User: A tryptophan sits in one of the strands at the binding site of this target, a multicopper oxidase domain-containing protein from Bacilli. The starting design is an 81-residue minibinder.

Target: RSKEISLSIQIPRWRSGPLDDNVTINGKKFDPNRIDFTQKVNRKETWEIENVKDKMGGMKHPFHIHGTQFKVLSVDGKKPSEDMRGKKDVISLEPGQKAKIEVVFKNTGTYMFHCHILEHEDNGMMGQIKVTK

Starting binder: GEEPIRRIFTASFALRDERGRPIEINSMAIVNPDGTVRILANIYEDGRRSREVFDVDRSEFSADPDDWARLILELYRRRQQ

Backbone model:
């Protein structure tokens, strides 16, 4: 599985024309069994989270992981401010901010992550991660 | 090769359709090391919320805000047809 990393070569201009025929279109309702990715228990992984700013600005996005706490490694390439140090379960990113976080799960199971500011209680921006041995 | 890093992008887009009506999109894109990208999008238009999940290959996704928003709308409109 670990051999498909070639993102850095892809040129964004592929979006200037019609969609490629191999684009998968999937109309799905919320599915509690849906897994976005897996991670091994007790394994440290680095996640990079970016709140992308559109030309009209954007809004602050609190990012939350359930079932564990993470350590903030950097914000925009710099050491985190004092209020971001230590174990956290939420990090608020301003438009255009990028953070690297270290995530470890101590128990197997299925966990959720999402951007926390929603106009409604529905969690339309939720990901699900399966943690296995 | 490089050690894979899981990348998660979030964004809020404020757009207008061809009639000037507002479209709001809140989205998260999960970019997996295996080359898959899952896009979660709440699309608000005409007083309604649509919750969509799209699976695309990494080559089809760009975190550039204009490209990302256009991709979501193109996929959404195709699904409505």
């Amino acid at each position: 599985r670990s051999k498909e990393i070639s993102l850095s070569i892809q040129i964004p201009r592929w979006r200037s024309g019609p969609l490629d025929d191999n684009v998968t279109i999937n109309g799905k309702k919320f599915d509690p069994n849906r897994i976005d990715f897996t991670q091994k228990v007790n394994r440290k992984e680095t996640w990079e989270i970016e709140n992308v700013k559109d030309k009209m600005g954007g809004m602050k996005h609190p990012f939350h992981i359930h079932g564990t706490q993470f350590k903030v490694l950097s914000v925009d390439g710099k050491k985190p401010s004092e209020d971001m140090r230590g174990k956290k379960d939420v990090i608020s990113l301003e438009p255009g901010q990028k953070a690297k976080i270290e995530v470890v799960f101590k128990n197997t199971g299925t966990y959720m992550f999402h951007c926390h500011i929603l106009e409604h209680e529905d969690n339309g921006m939720m990901g699900q991660i399966k943690v296995t041995k | 090769g490089e050690e894979p890093i899981r990348r998660i992008f979030t964004a809020s887009f404020a757009l207008r359709d061809e009639r000037g009506r507002p479209i709001e999109i809140n989205s998260m894109a999960i970019v997996n090391p295996d080359g898959t990208v899952r896009i979660l999008a709440n699309i608000y238009e005409d007083g309604r919320r649509s919750r969509e999940v799209f699976d695309v290959d990494r080559s089809e996704f760009s975190a550039d805000p204009d490209d990302w928003a256009r991709l979501i709308l193109e996929l959404y409109r195709r699904r409505q047809q």

How do they fit together?

Model: All structures and outcomes here are computer predictions, with no lab measurement behind them. The binder's first strand pairs with the target's backbone at E48, E50 and V52, while binder R6 and I8 lie against that tryptophan, target W47. Each round is compared with the baseline, the best design so far.

User: What happens with S to Y at position 27, in the second strand, plus F to W at position 61, in a loop?

Model: The pair ranks far lower and is dropped. Binder S27 only grazes target M125, and binder F61 has no stable partner. The variant has no reliable pose, and either enlargement could be responsible.

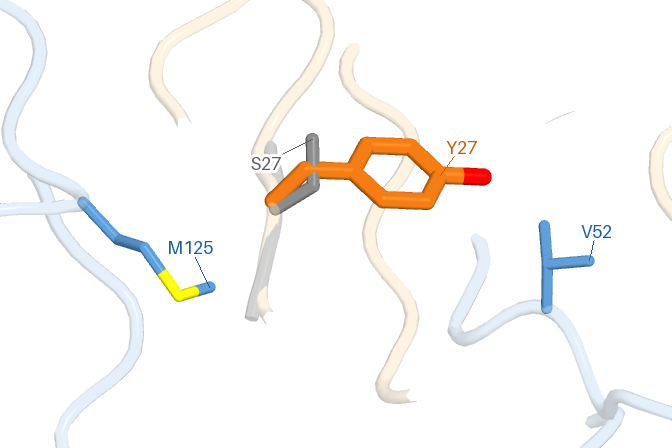
S to Y at position 27, overlaid on the earlier pose near target V52 and M125, with the old side chain gray, the new one orange and target residues blue. Throughout, dashed lines are the polar contacts of just the one model drawn; the text follows the consensus of the predictions, so the two can differ.

User: And D to A at position 67, in the helix?

Model: It is predicted to destabilize the complex greatly, so the aspartate stays. Binder D67 has no lasting hold on the target, and the contacts don't explain why the model can no longer place the binder confidently.

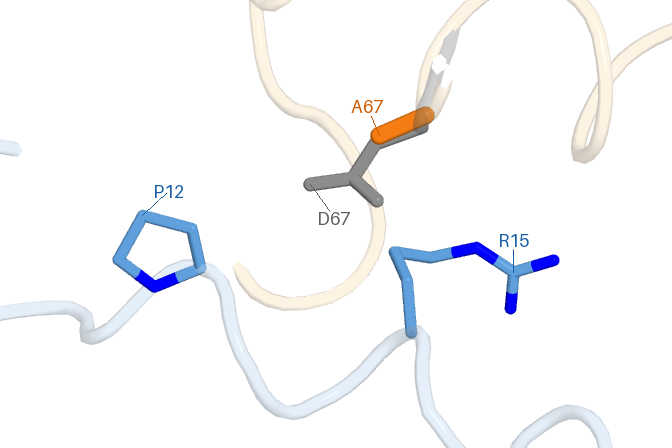
D to A at position 67, overlaid on the earlier pose near target P12 and R15.

User: What about R to A at position 7, in the first strand?

Model: That is a large predicted loss, and it is discarded. Binder R7 forms a salt bridge with target E48, which alanine cannot make. No dependable pose remains, suggesting that this charge pair helps align the strands.

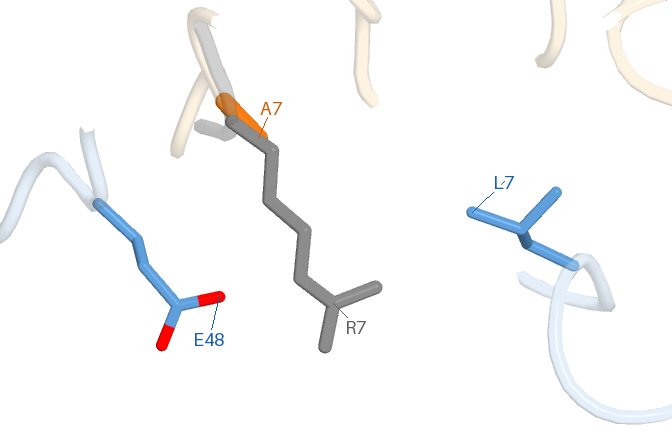
R to A at position 7, overlaid on the earlier pose near target L7 and E48.

User: Take P to Q at position 33 with D to N at position 34.

Model: The variant is far inferior by the score and is set aside. Neither original loop residue touches the target consistently, yet the docking becomes uncertain. The loop may help shape the binder, though the contacts give no explanation.

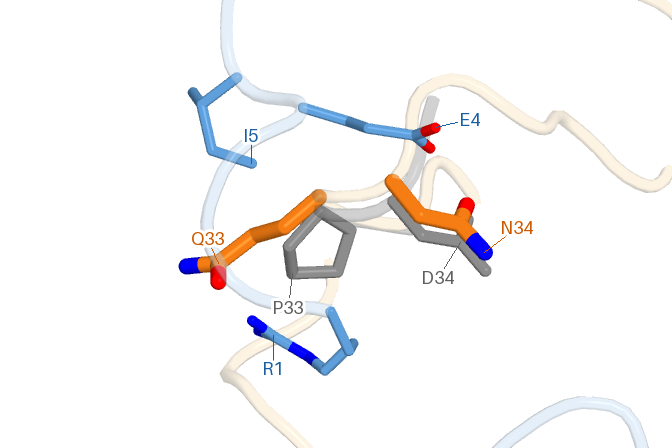
P to Q at position 33 and D to N at position 34, overlaid on the earlier pose near target R1, E4 and I5.

User: How does S to N at position 12 fare?

Model: It ranks higher and becomes the baseline. In the first strand, binder S12 rests on target M59 and hydrogen-bonds to target H61; asparagine keeps only the hydrogen bond. The pose shifts, and binder R38 and R49 stop packing against target R34 and D122, respectively. The longer amide may suit the histidine better, but the contacts alone don't account for the gain.

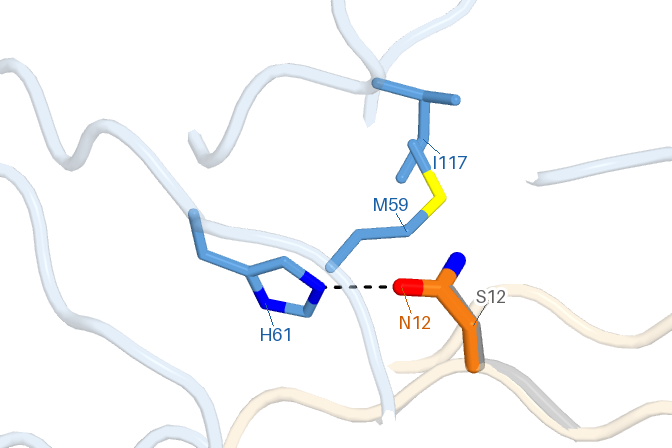
S to N at position 12 near target M59, H61 and I117, with the old binder overlaid on the new pose.

User: What does S to L at position 27 do?

Model: It brings a large predicted loss and is not kept. Serine just brushes target M125, and leucine leaves no trustworthy pose. Together with the tyrosine variant, this suggests little room for bulk here.

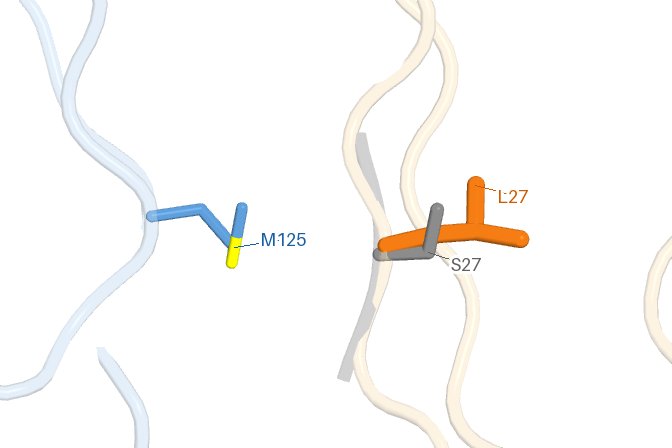
S to L at position 27, overlaid on the earlier pose near target M125.

User: And T to I at position 10, in the first strand?

Model: This is predicted to stabilize the complex and joins the baseline. Isoleucine gives up threonine's hydrogen bond to target H61, but keeps the backbone bonds to target E50 and V52 and the packing against H61 and C115. Elsewhere, binder I30 leaves target D36. Both side chains are beta-branched and suit a strand, so the pocket probably prefers the more nonpolar one.

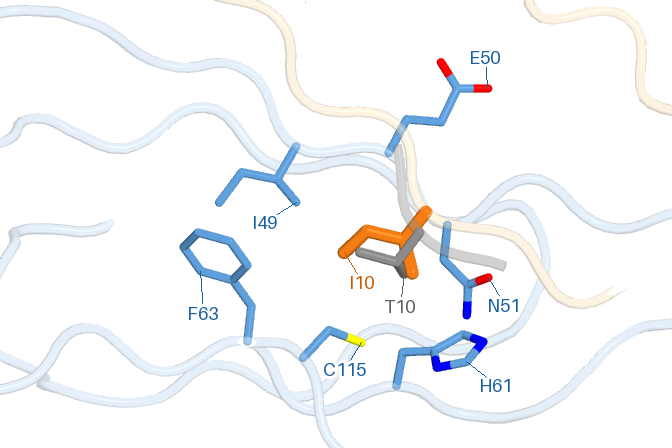
T to I at position 10, with target I49, E50, N51, H61, F63 and C115.

User: What of E to D at position 24 with L to F at position 40, in the second and third strands?

Model: The ranking is about level, so the baseline stands. Binder residue 24 trades a salt bridge with target R13 for a hydrogen bond to Q10 and contact with W14. Phenylalanine settles against target R34 and M125, which leucine only skims. Binder N12 and Y44 gain contacts while R38 and V53 lose some, so the effects may cancel.

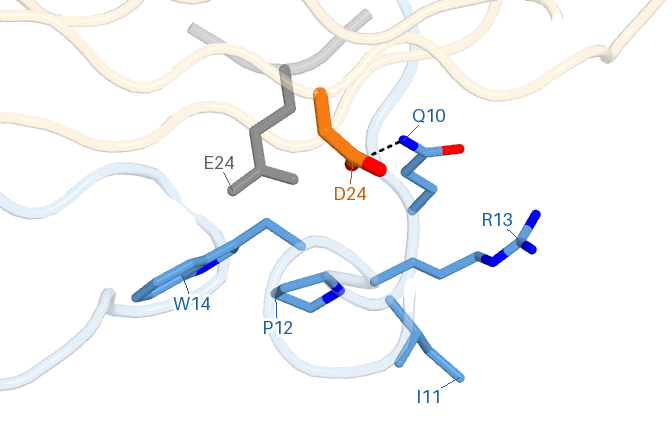
E to D at position 24, with target Q10, I11, P12, R13 and W14.

User: How about F to Y at position 9?

Model: It is essentially neutral by the score and is not adopted. Either ring lies against target E50 and V52, so the hydroxyl seems to add little, although binder E24 picks up contact with target W14.

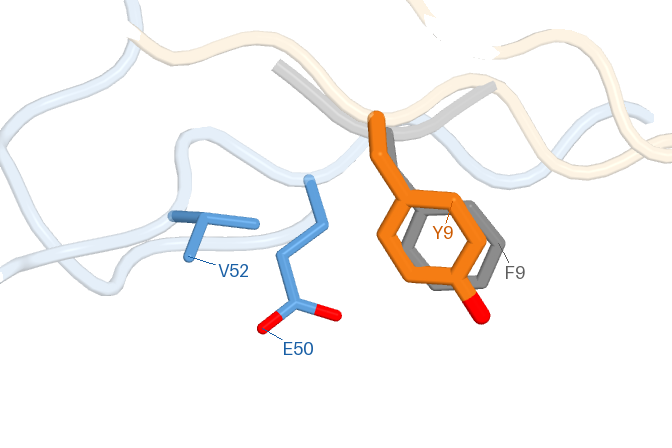
F to Y at position 9, with target E50 and V52.

User: Consider R to Q at position 6 with A to L at position 41.

Model: These rank much lower and are rejected. Glutamine retains binder R6's packing on target F37 and W47 and its backbone bond to E48, but loses the salt bridge to E45 and the hydrogen bond to T38's backbone. In the third strand, leucine loses alanine's faint touch on target M125, and the pose moves. The missing charge is a plausible cause, but the mutations are not tested separately.

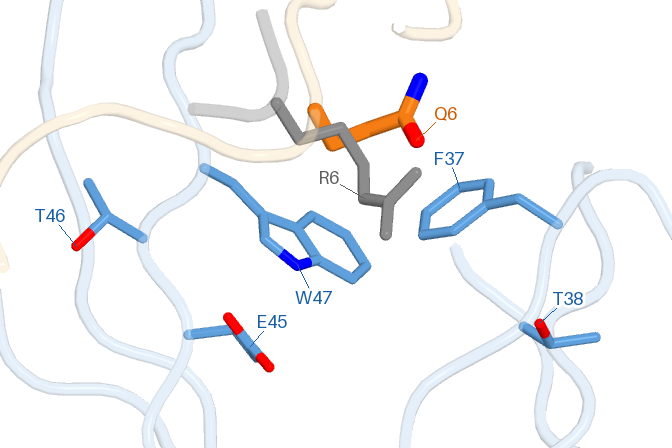
R to Q at position 6, with target F37, T38, E45, T46 and W47.

User: And I to M at position 5 with A to D at position 11?

Model: The predicted loss is large, and neither is retained. Binder I5, just before the first strand, leans on target T46 and E48, while A11 lightly meets target V52 and H61. The variant has no convincing pose. Aspartate is a poor strand former and may disturb the pairing, though methionine could also contribute.

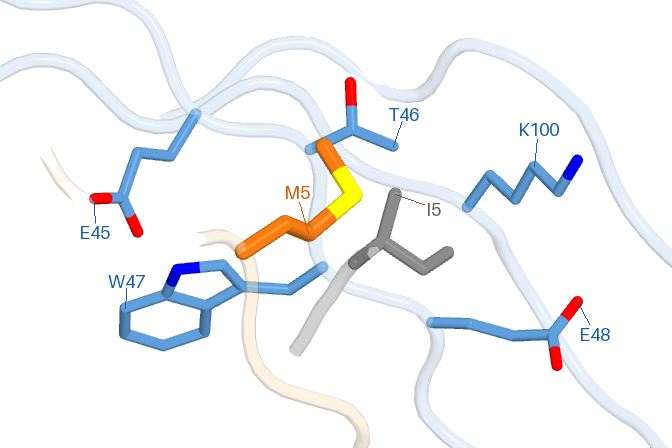
I to M at position 5, overlaid on the earlier pose near target E45, T46, W47, E48 and K100.

User: What comes of R to Y at position 7 with I to M at position 30?

Model: They are predicted to destabilize the complex sharply, so the baseline holds. Tyrosine touches target E48 but cannot replace the salt bridge. In the second strand, methionine keeps isoleucine's contacts with target F37 and F113 and adds D36, and the pose shifts. The result fits a need for positive charge at position 7, as with alanine, without clearing methionine.

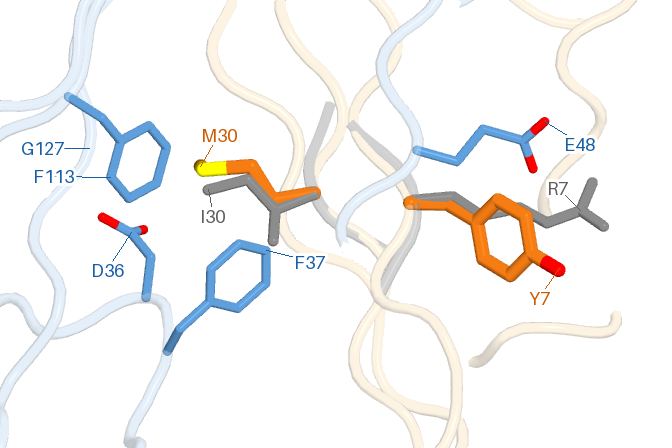
I to M at position 30 and R to Y at position 7, with target D36, F37, E48, F113 and G127.

User: What about E to H at position 52, in the fourth strand, with R to A at position 79, in the helix?

Model: The pair is superior by the score, and both enter the baseline. Binder E52 hardly reaches target N26, G27 and K28, whereas histidine packs against target V23 and I25. Binder R79 sits near the like charge of target K28, and alanine has no steady contact. The pose shifts, bringing binder V53 onto target F30. Better packing, less repulsion or both could explain the gain.

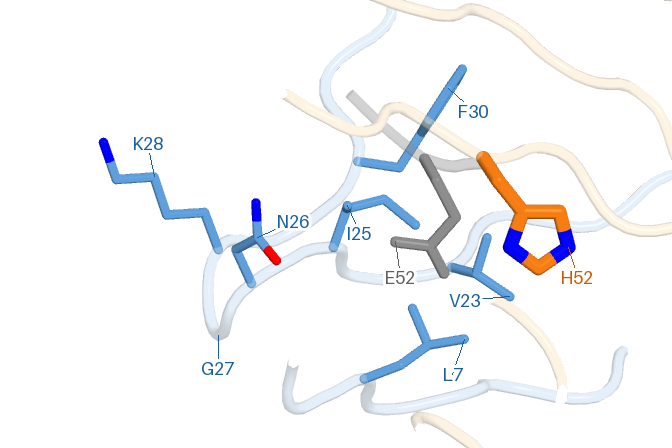
E to H at position 52, with target L7, V23, I25, N26, G27, K28 and F30.

User: And A to G at position 14?

Model: It ranks far lower and is left out. Binder A14 makes only a glancing contact with target D54, yet glycine leaves the pose unresolved. Its flexibility may loosen the first strand.

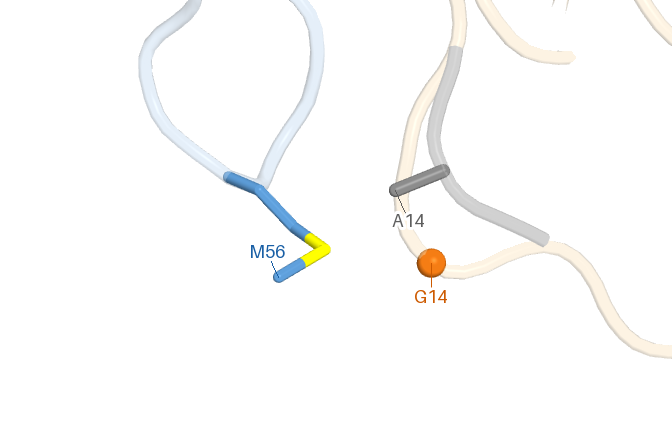
A to G at position 14, overlaid on the earlier pose near target M56.

User: How does R to L at position 38, in the third strand, do?

Model: It is a predicted loss, so arginine stays. Leucine still touches target D36 but forfeits the salt bridge to it and the hydrogen bond to target I35's backbone. Binder R51 also moves from target F30 to V23 and T24. Arginine's polar bonds apparently outweigh any repulsion from nearby target R34.

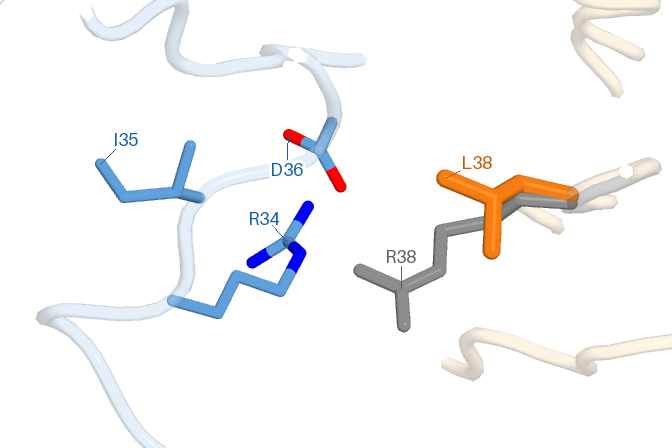
R to L at position 38, with target R34, I35 and D36.

User: What about R to V at position 49 with H to E at position 52?

Model: This is inferior by the score and is not carried forward. Binder R49 lies on target L19 and hydrogen-bonds to D122's backbone, while valine merely grazes target T24 and N26. Glutamate exchanges histidine's packing on target V23 and I25 for a salt bridge with K28. As the pose shifts, binder R51 and V53 leave target F30. The new bridge seems not to repay these losses, though neither mutation is isolated.

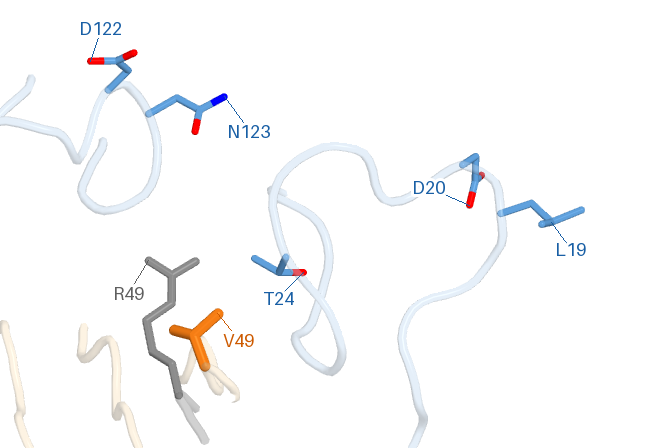
R to V at position 49, with target L19, D20, T24, D122 and N123.

User: Which design is best overall?

Model: It carries T to I at position 10, S to N at position 12, E to H at position 52 and R to A at position 79. It ranks far higher than the start, with a confidently predicted interface.

Final binder: GEEPIRRIFIANFALRDERGRPIEINSMAIVNPDGTVRILANIYEDGRRSRHVFDVDRSEFSADPDDWARLILELYRRAQQ

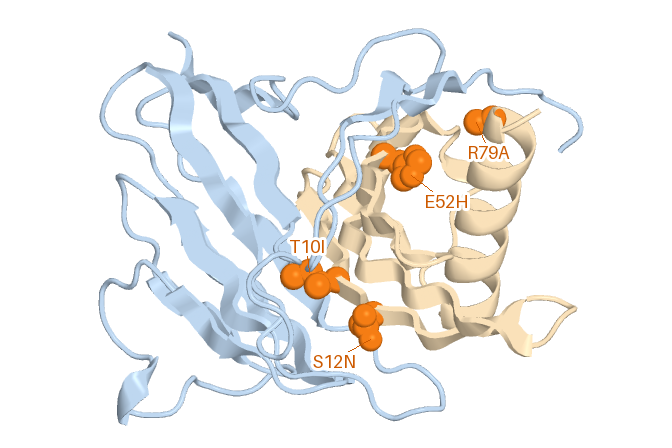
The whole final complex, with the target pale blue, the binder pale orange and side chains that differ from the start as orange spheres.

User: So what does this target want from a binder?

Model: The predictions favor a strand paired with target E48, E50 and V52. Along it, they favor arginines at binder positions 6 and 7, facing target E45 and E48, and nonpolar side chains at 8, against target W47, I49 and F63, and at 10, against H61 and C115. Either phenylalanine or tyrosine serves at 9. Asparagine is preferred over serine at 12, where it ends up resting on target M59.

Across the sheet, binder M28 and I30 cover target F113, and binder R38 pairs with target D36. The best model also places binder R49 by target L19 and D122, and binder H52 on target V23 and I25, with alanine at 79, though these choices are tested only in pairs.

The predictions argue against removing the arginines that pair with target acids, adding bulk at 27, or using glycine at 14 or alanine at 67. Even positions that scarcely touch the target can be costly to change.